Client: Which surface of the target, the GrdX protein from Clostridia, does this antibody Fv cover?

The target sequence is: MKNLIVTNNPAVAEQRNNVLFVDGSVEEVLIKVRDLVHQGYELISHPLGASIRIIFSPFRSIVLGKKSARADQLSVEIIEDSILKYTRHMAFRNKETVAGDDYQMIDLILIESALLEQPVLL

The starting Fv is: VH: QVQLQQWGAGLLKPSETLSLTCAVYGGSFRGYFWSWIRQPPGKGLEWIGEISAFGIIDYNPSLKSRVTMSVDTSKNQFSLKVSSVTAADTAVYFCARIGRDTHGMEVWGKGTTVTVSS VL: QSVLTQPPSASGTPGQRVSISCSGSSSNIGASLVWWYQQLPGTAPKLLIFGNNKRPSGVPDRFSGSKSGTSASLAISGLRSEDEADYYCAAPEMTELYWVFGTGTKVTVL

Predicted structure:
């Protein structure tokens, strides 16, 4: 079983196979994932970060699993609510300068942890 | 125009569970966050929490251990329960819709007065 | 629990300008945008200002908001008798993403 990584992070795209690169924002990554989930891909990793620092990152990598003939209802609910939650959280903050290099490496570390925690053979 | 109608028991004894419901008319239920806010007599506003149509919930940390929110998408309703009430839970309780563009409480219910007797 | 501090009251005569301060901290107003609510006597609150200084449709332009550092301000120019109300600032606490309301300011029109 082969996972698909949807990401706007160049560091992930350079270091991983089976990547769908999104040249754009985190919102565009989330929308691409939403479309793929509705096409039958299962979510493997959670679309939102566990901490505020990760939520506001300009980079996001999301792991999808096997494509099925029917959309996975749980994956649909998770991605739709994640987009709503992300949009709301981004609307709370003051504009600020974001250090790109630190966030690229943090995202790479998180995706590596998500990939290693799967019991399914890659 | 979206309208919010709210109801629930207004008089409770200590240790009972407060249960309130808010029904949404004239607008979409999905795609919004829905909130509960309370106001003790003569005092300011306190946010209780918010919930999406698919059940993403955030609670006020000071109330989280006693509060449960839920949705019923088939009825376009969302609900609040507050367990183990005391006199400190006496307040007017409001439901509200969070605006998509403003991200604030844009549409409010009229309020439900809840009194916890001593 | 975080709190946003406002003066308990403010007053003016018709036509005057009244300003209401709202003092927070680095973890709320310092990191977030600010909202303002108006509550007329005996009614539910109404959203008055969002995103520091933006007005929802139907809110007169004599209401304005501003923010600097960890503080925010609501100004009412051309004060009218119908502006007699309680005013609350609000901001999310950015450490755990929950709403905090200000202590409230009663505006009296003399």
């Amino acid at each position: 079983m082969k996972n698909l990584i949807v990401t706007n992070n160049p560091a992930v795209a350079e270091q991983r196979n089976n990547v769908l690169f999104v040249d754009g924002s985190v919102e565009e990554v989330l929308i691409k994932v939403r479309d793929l989930v509705h096409q039958g891909y299962e979510l493997i990793s959670h679309p939102l970060g566990a901490s505020i620092r990760i939520i506001f990152s300009p980079f996001r990598s999301i792991v999808l699993g096997k494509k099925s003939a029917r959309a996975d209802q749980l994956s649909v609910e998770i991605i739709e609510d994640s987009i709503l939650k992300y949009t709301r959280h981004m609307a709370f903050r003051n504009k600020e300068t974001v250090a790109g290099d630190d966030y690229q490496m943090i995202d790479l570390i998180l995706i590596e942890s998500a990939l290693l925690e799967q019991p399914v053979l890659l | 125009q979206v309208q919010l109608q709210q109801w629930g028991a207004g008089l409770l004894k200590p240790s009972e569970t407060l249960s309130l419901t808010c029904a949404v008319y004239g607008g979409s239920f999905r795609g919004y966050f829905w909130s509960w806010i309370r106001q003790p007599p003569g005092k300011g506003l306190e946010w209780i929490g918010e919930i999406s149509a698919f059940g993403i919930i955030d609670y006020n940390p000071s109330l989280k251990s006693r509060v449960t929110m839920s949705v019923d998408t088939s009825k376009n309703q969302f609900s609040l329960k507050v367990s183990s009430v005391t006199a400190a839970d006496t307040a007017v309780y409001f439901c509200a819709r969070i605006g998509r563009d403003t991200h604030g409480m844009e549409v409010w219910g009229k309020g439900t007065t809840v009194t916890v007797s001593s | 629990q975080s709190v946003l501090t406002q003066p308990p009251s403010a007053s003016g005569t018709p036509g005057q300008r009244v300003s209401i301060s709202c003092s927070g901290s680095s973890s709320n107003i310092g990191a977030s945008l600010v909202w303002w609510y108006q509550q007329l006597p005996g009614t539910a609150p109404k959203l008055l200002i969002f995103g520091n200084n933006k007005r929802p449709s139907g809110v007169p332009d004599r209401f304005s908001g501003s923010k600097s550092g960890t503080s925010a301000s609501l100004a009412i120019s051309g004060l009218r008798s119908e502006d007699e109300a309680d005013y609350y600032c609000a901001a999310p606490e950015m450490t755990e993403l929950y709403w905090v309301f200000g202590t409230g300011t009663k505006v009296t029109v003399l």

Consultant: A mostly helical patch. The heavy chain lies along the charged stretch holding E77, D81, K85 and R88, while the light chain surrounds F92 and reaches I52, F56 and the loop residues R93 and N94. Every structure and binding outcome here is computed, not measured. Antibody residues carry H: or L: for heavy or light, target residues have no prefix, and numbering is sequential along each chain.

Client: The first round is H:H103->R, in CDR-H3. What happens?

Consultant: The histidine rests against T87, R88 and A91, with a backbone hydrogen bond to R88. Predicted affinity falls sharply from the starting design. No reliable pose emerges, so I can only infer that a long, positive side chain sits badly beside R88.

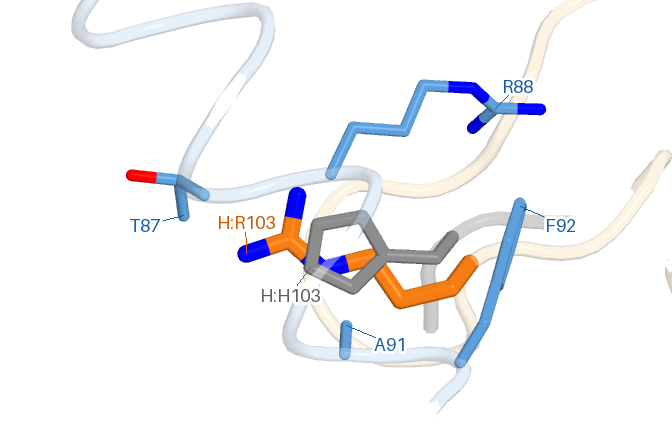
H:H103->R is shown near T87, R88 and A91, with the old side chain gray, the new one orange and target residues blue. These views use one predicted model apiece and draw its polar contacts as dashes; only those that persist from model to model count as bonds in the text.

Client: What about L:S32->Q, where the CDR-L1 serine has a backbone hydrogen bond to N94?

Consultant: It underperforms the start in silico. Its placement is uncertain, but glutamine may be too large for this part of the loop.

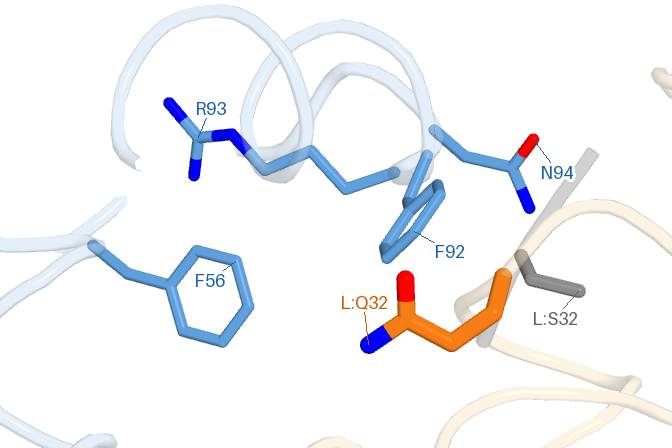
L:S32->Q is shown with F92, R93 and N94.

Client: Back at the histidine touching T87, R88 and A91, how does H:H103->D do?

Consultant: Predicted affinity falls, though less than with arginine, and again the pose is unresolved. Since both charges lose, the fit of the histidine ring probably matters more than pairing with the charge of R88.

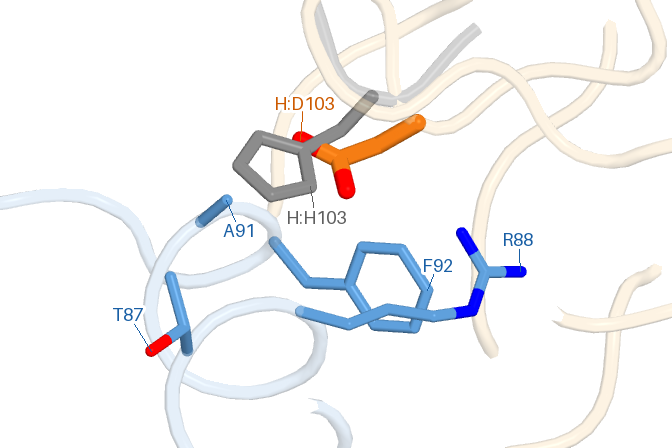
H:H103->D appears beside T87, R88 and A91.

Client: H:I98 in CDR-H3 leans on R88. What does H:I98->Y do?

Consultant: The prediction is about level. Tyrosine still meets R88, although that arginine loses its packing with H:E50 and its backbone hydrogen bond with H:H103. The ring seems tolerated without benefit, so isoleucine stays.

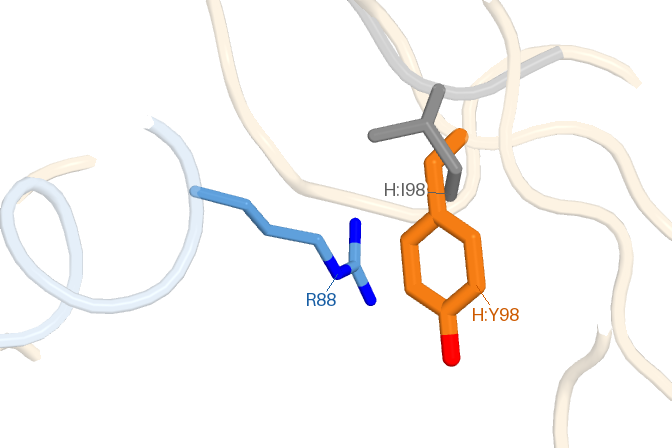
H:I98->Y is drawn next to R88.

Client: And L:A31->L, in CDR-L1? The alanine bonds to N94, backbone to backbone.

Consultant: This swap underperforms in silico. Leucine keeps the same hydrogen bond, so the contacts do not explain the loss.

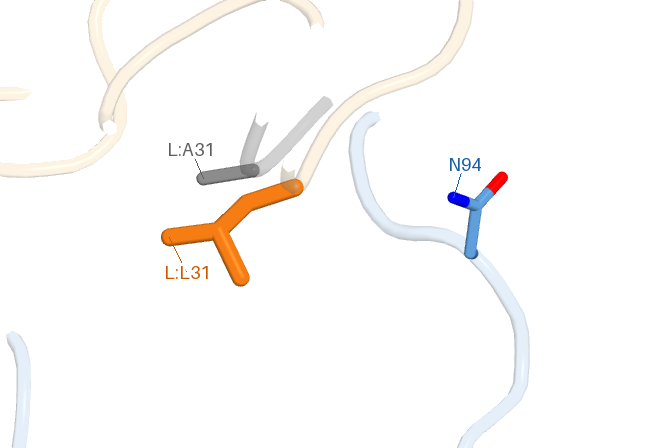
L:A31->L is shown with N94.

Client: In CDR-H2, H:I56 lies against D81 and K85. How does H:I56->L compare?

Consultant: Predicted affinity hardly moves, and the swap is not kept. Leucine touches the same pair, suggesting that either aliphatic shape can cover them.

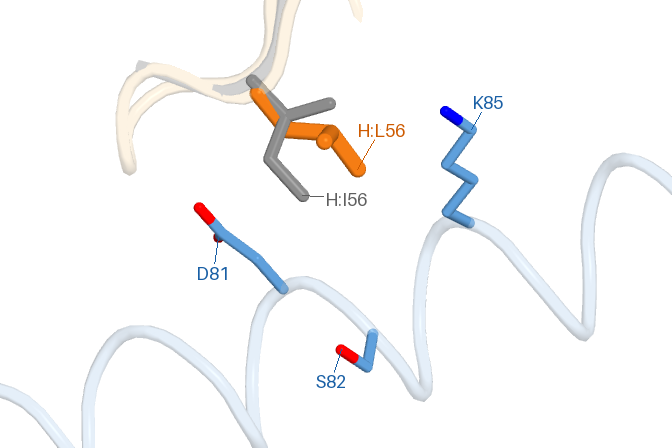
H:I56->L appears with D81, S82 and K85.

Client: H:E50, also in CDR-H2, packs against R88 and forms a salt bridge with it. What comes of H:E50->Q?

Consultant: A steep fall in predicted affinity. There is no dependable pose to inspect, but glutamine keeps roughly the size of glutamate without its charge, which points to the salt bridge as important.

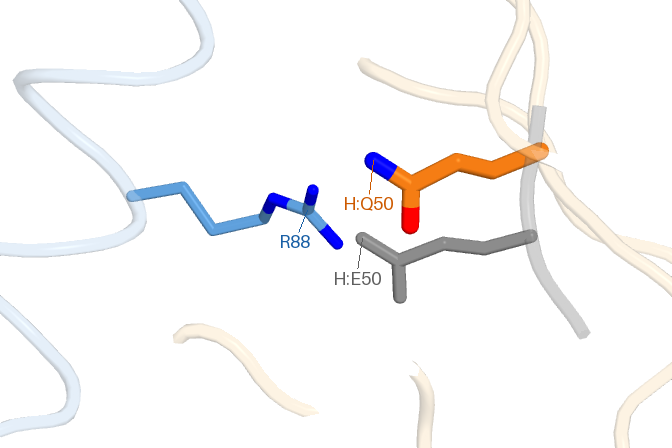
H:E50->Q is drawn beside R88.

Client: Nearby, H:S52 hydrogen-bonds to D81. What about H:S52->E?

Consultant: In silico it underperforms the start. The new contacts are unclear, but a longer, negative side chain plausibly crowds and repels D81.

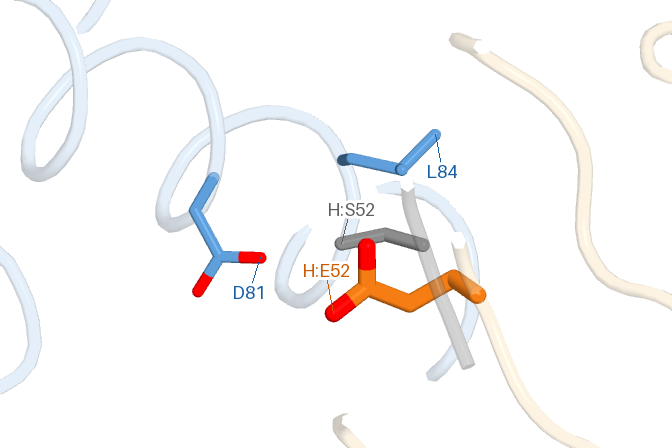
H:S52->E is shown with D81 and L84.

Client: L:G30 in CDR-L1 has a backbone hydrogen bond to N94. Does L:G30->N change anything?

Consultant: Predicted affinity stays about the same, so glycine remains. The bond survives and L:S32 gains one to the backbone of F92, while L:L33 leaves R93 and framework residue L:K67 loses its bond to N94. These shifts may cancel.

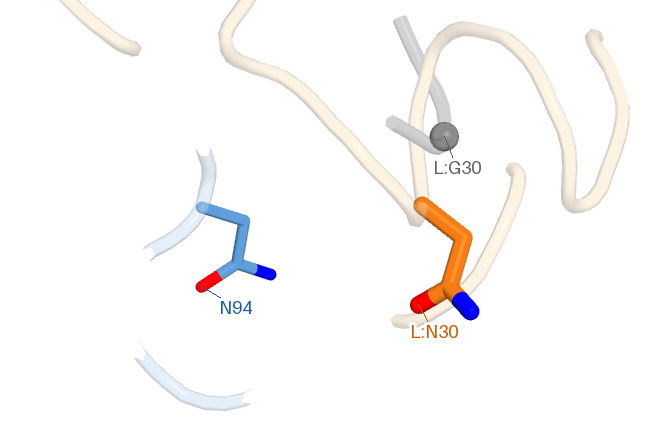
L:G30->N appears next to N94.

Client: How does L:S32->D fare, at the serine with the backbone bond to N94?

Consultant: It underperforms by a wide margin in silico, with no trustworthy pose. As glutamine also loses, the site may need a small, neutral residue, and burying a charge could add to the cost.

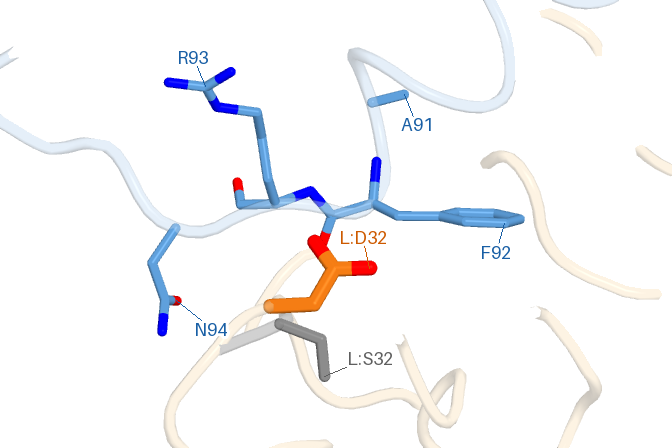
L:S32->D, laid onto the earlier design's pose, is shown with F92, R93 and N94.

Client: L:M94 in CDR-L3 nestles among F56, F92 and R93. What follows from L:M94->V?

Consultant: Predicted affinity falls, leaving the start as the current lead. The binding geometry is uncertain, but short, branched valine probably cannot span those residues as flexible methionine does.

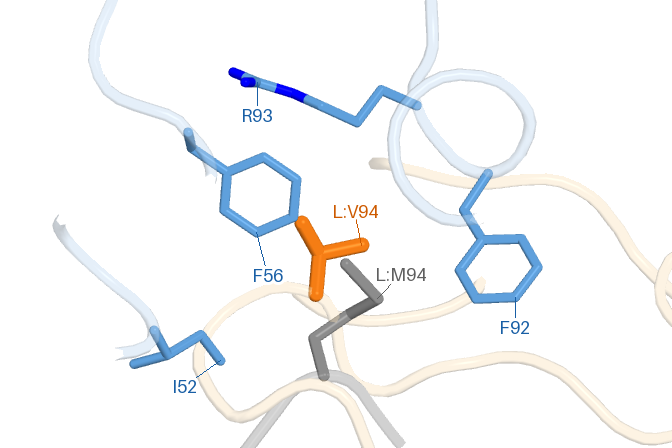
L:M94->V is drawn among I52, F56, F92 and R93.

Client: H:F54 in CDR-H2 rests on E77 and D81. What does H:F54->S give?

Consultant: It far outperforms the start in silico and becomes the current lead. Serine contacts E77 and I78 and makes both side-chain and backbone hydrogen bonds to D81. Elsewhere, salt bridges form from H:R30 to E77 and from H:E50 to K85, and H:F33 reaches D81, although R88 loses its packing with H:E50 and its backbone bond with H:H103. A small hydroxyl likely suits this acidic patch better than a bulky hydrophobic ring, and may let neighbouring residues settle in.

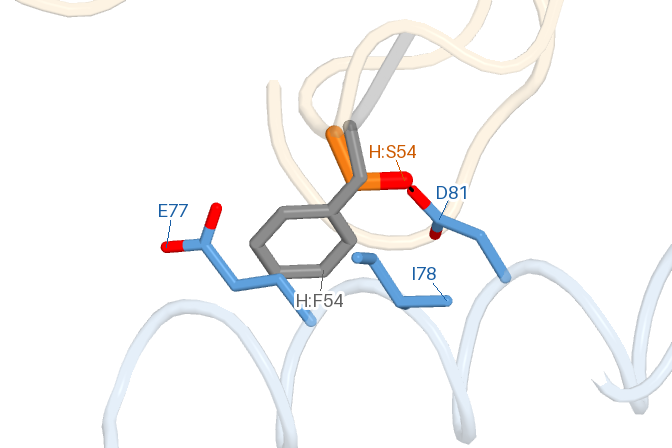
H:F54->S is shown with E77, I78 and D81, the old binder laid onto the new pose.

Client: With that serine touching E77, I78 and D81, what about H:S54->T?

Consultant: Against the new lead, predicted affinity falls heavily, so serine stays. Threonine keeps both bonds to D81 but loses I78. H:F33 and H:S52 stop packing against D81, H:I56 trades target residue H46 for K85, and H:H103 regains its bond to R88. The extra methyl may spoil a close fit, so a hydroxyl alone seems insufficient.

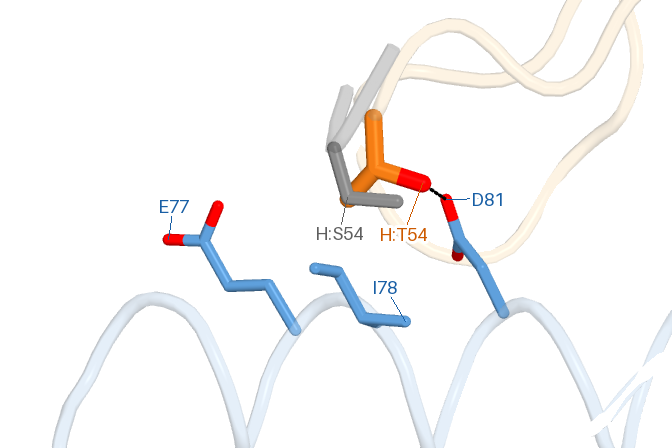
H:S54->T appears beside E77, I78 and D81.

Client: In CDR-L1, L:L33 shares a backbone-to-backbone hydrogen bond with F92. How does L:L33->P turn out?

Consultant: Predicted affinity rises, and the swap joins H:F54->S in the current lead. Proline has no backbone NH to donate, and it packs against F92 in place of the bond. Its ring may suit that aromatic surface while stiffening the loop.

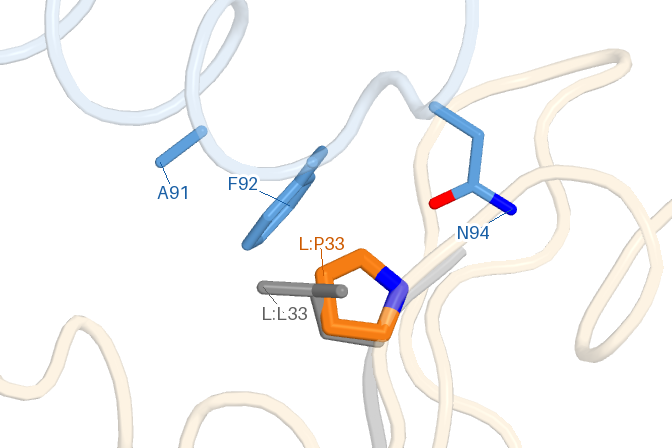
L:L33->P is drawn with A91, F92 and N94.

Client: H:A53 in CDR-H2 only grazes D81. What happens with H:A53->S?

Consultant: It roughly matches the current lead in silico and is not carried forward. Serine brushes E77 and D81, apparently too lightly for its hydroxyl to matter.

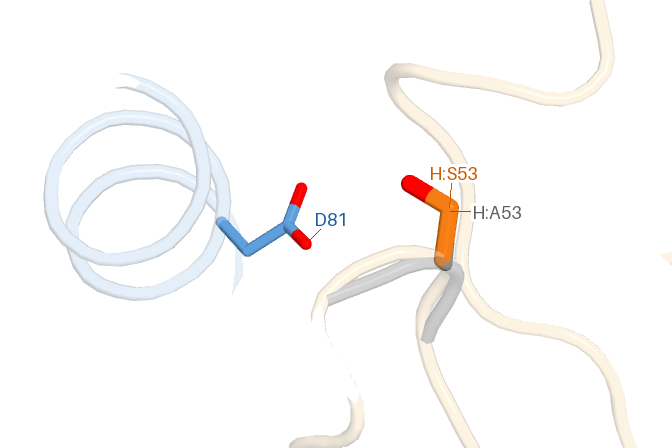
H:A53->S is shown near D81.

Client: And H:D101->E, at a CDR-H3 position with no consistent target contact?

Consultant: Predicted affinity is essentially unchanged, and aspartate stays. Glutamate finds no lasting partner either, so its extra length presumably adds nothing.

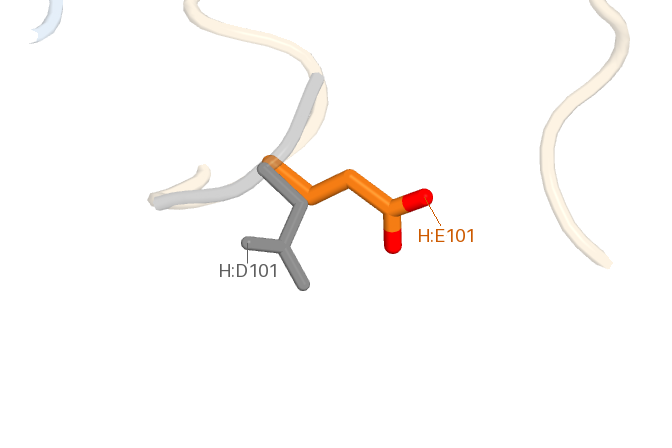
H:D101->E is shown with no target residue close enough to draw.

Client: Which design comes out best overall?

Consultant: The one carrying H:F54->S and L:L33->P, which far outperforms the start in silico and has a confidently modelled interface.

Its sequence is: VH: QVQLQQWGAGLLKPSETLSLTCAVYGGSFRGYFWSWIRQPPGKGLEWIGEISASGIIDYNPSLKSRVTMSVDTSKNQFSLKVSSVTAADTAVYFCARIGRDTHGMEVWGKGTTVTVSS VL: QSVLTQPPSASGTPGQRVSISCSGSSSNIGASPVWWYQQLPGTAPKLLIFGNNKRPSGVPDRFSGSKSGTSASLAISGLRSEDEADYYCAAPEMTELYWVFGTGTKVTVL

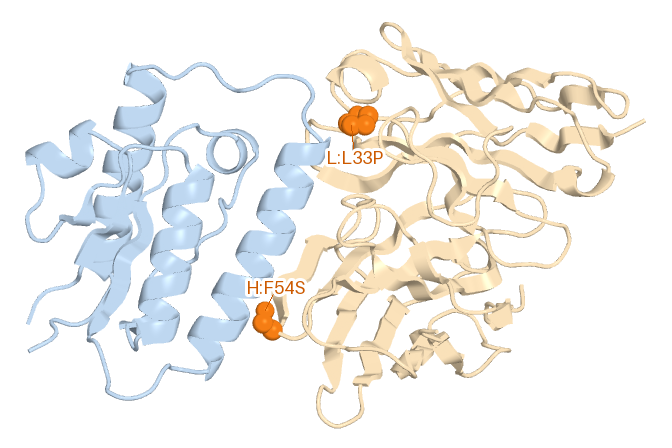
The whole final complex shows the target in pale blue and the binder in pale orange, with H:S54 and L:P33 as orange spheres.

Client: So what does this target want from a binder?

Consultant: Along the charged helix, the predictions favor complementary charges and small hydrogen-bond donors. H:E50 pairs with K85 and R88, H:D58 with K85 and H:R30 with E77, while H:S52 and H:S54 bond to D81. Packing surrounds these polar contacts, with H:F33 on L84 and K85, and the H:H103 ring on T87, R88 and A91.

Around F92 they favor hydrophobic side chains: L:P33, L:W35, L:P92, L:W99 and the long L:M94, with L:L97 covering I52, I55 and F56 nearby. N94 is held through backbone bonds from L:G30 and L:A31. Several of these positions are never swapped, so their roles rest on modelled contacts alone.

The predictions argue against neutralizing H:E50, putting glutamate at H:S52, replacing H:H103 with arginine or aspartate, shortening L:M94, or enlarging H:S54, L:A31 or L:S32. Size seems especially critical at H:S54, where even one added methyl sharply lowers predicted affinity.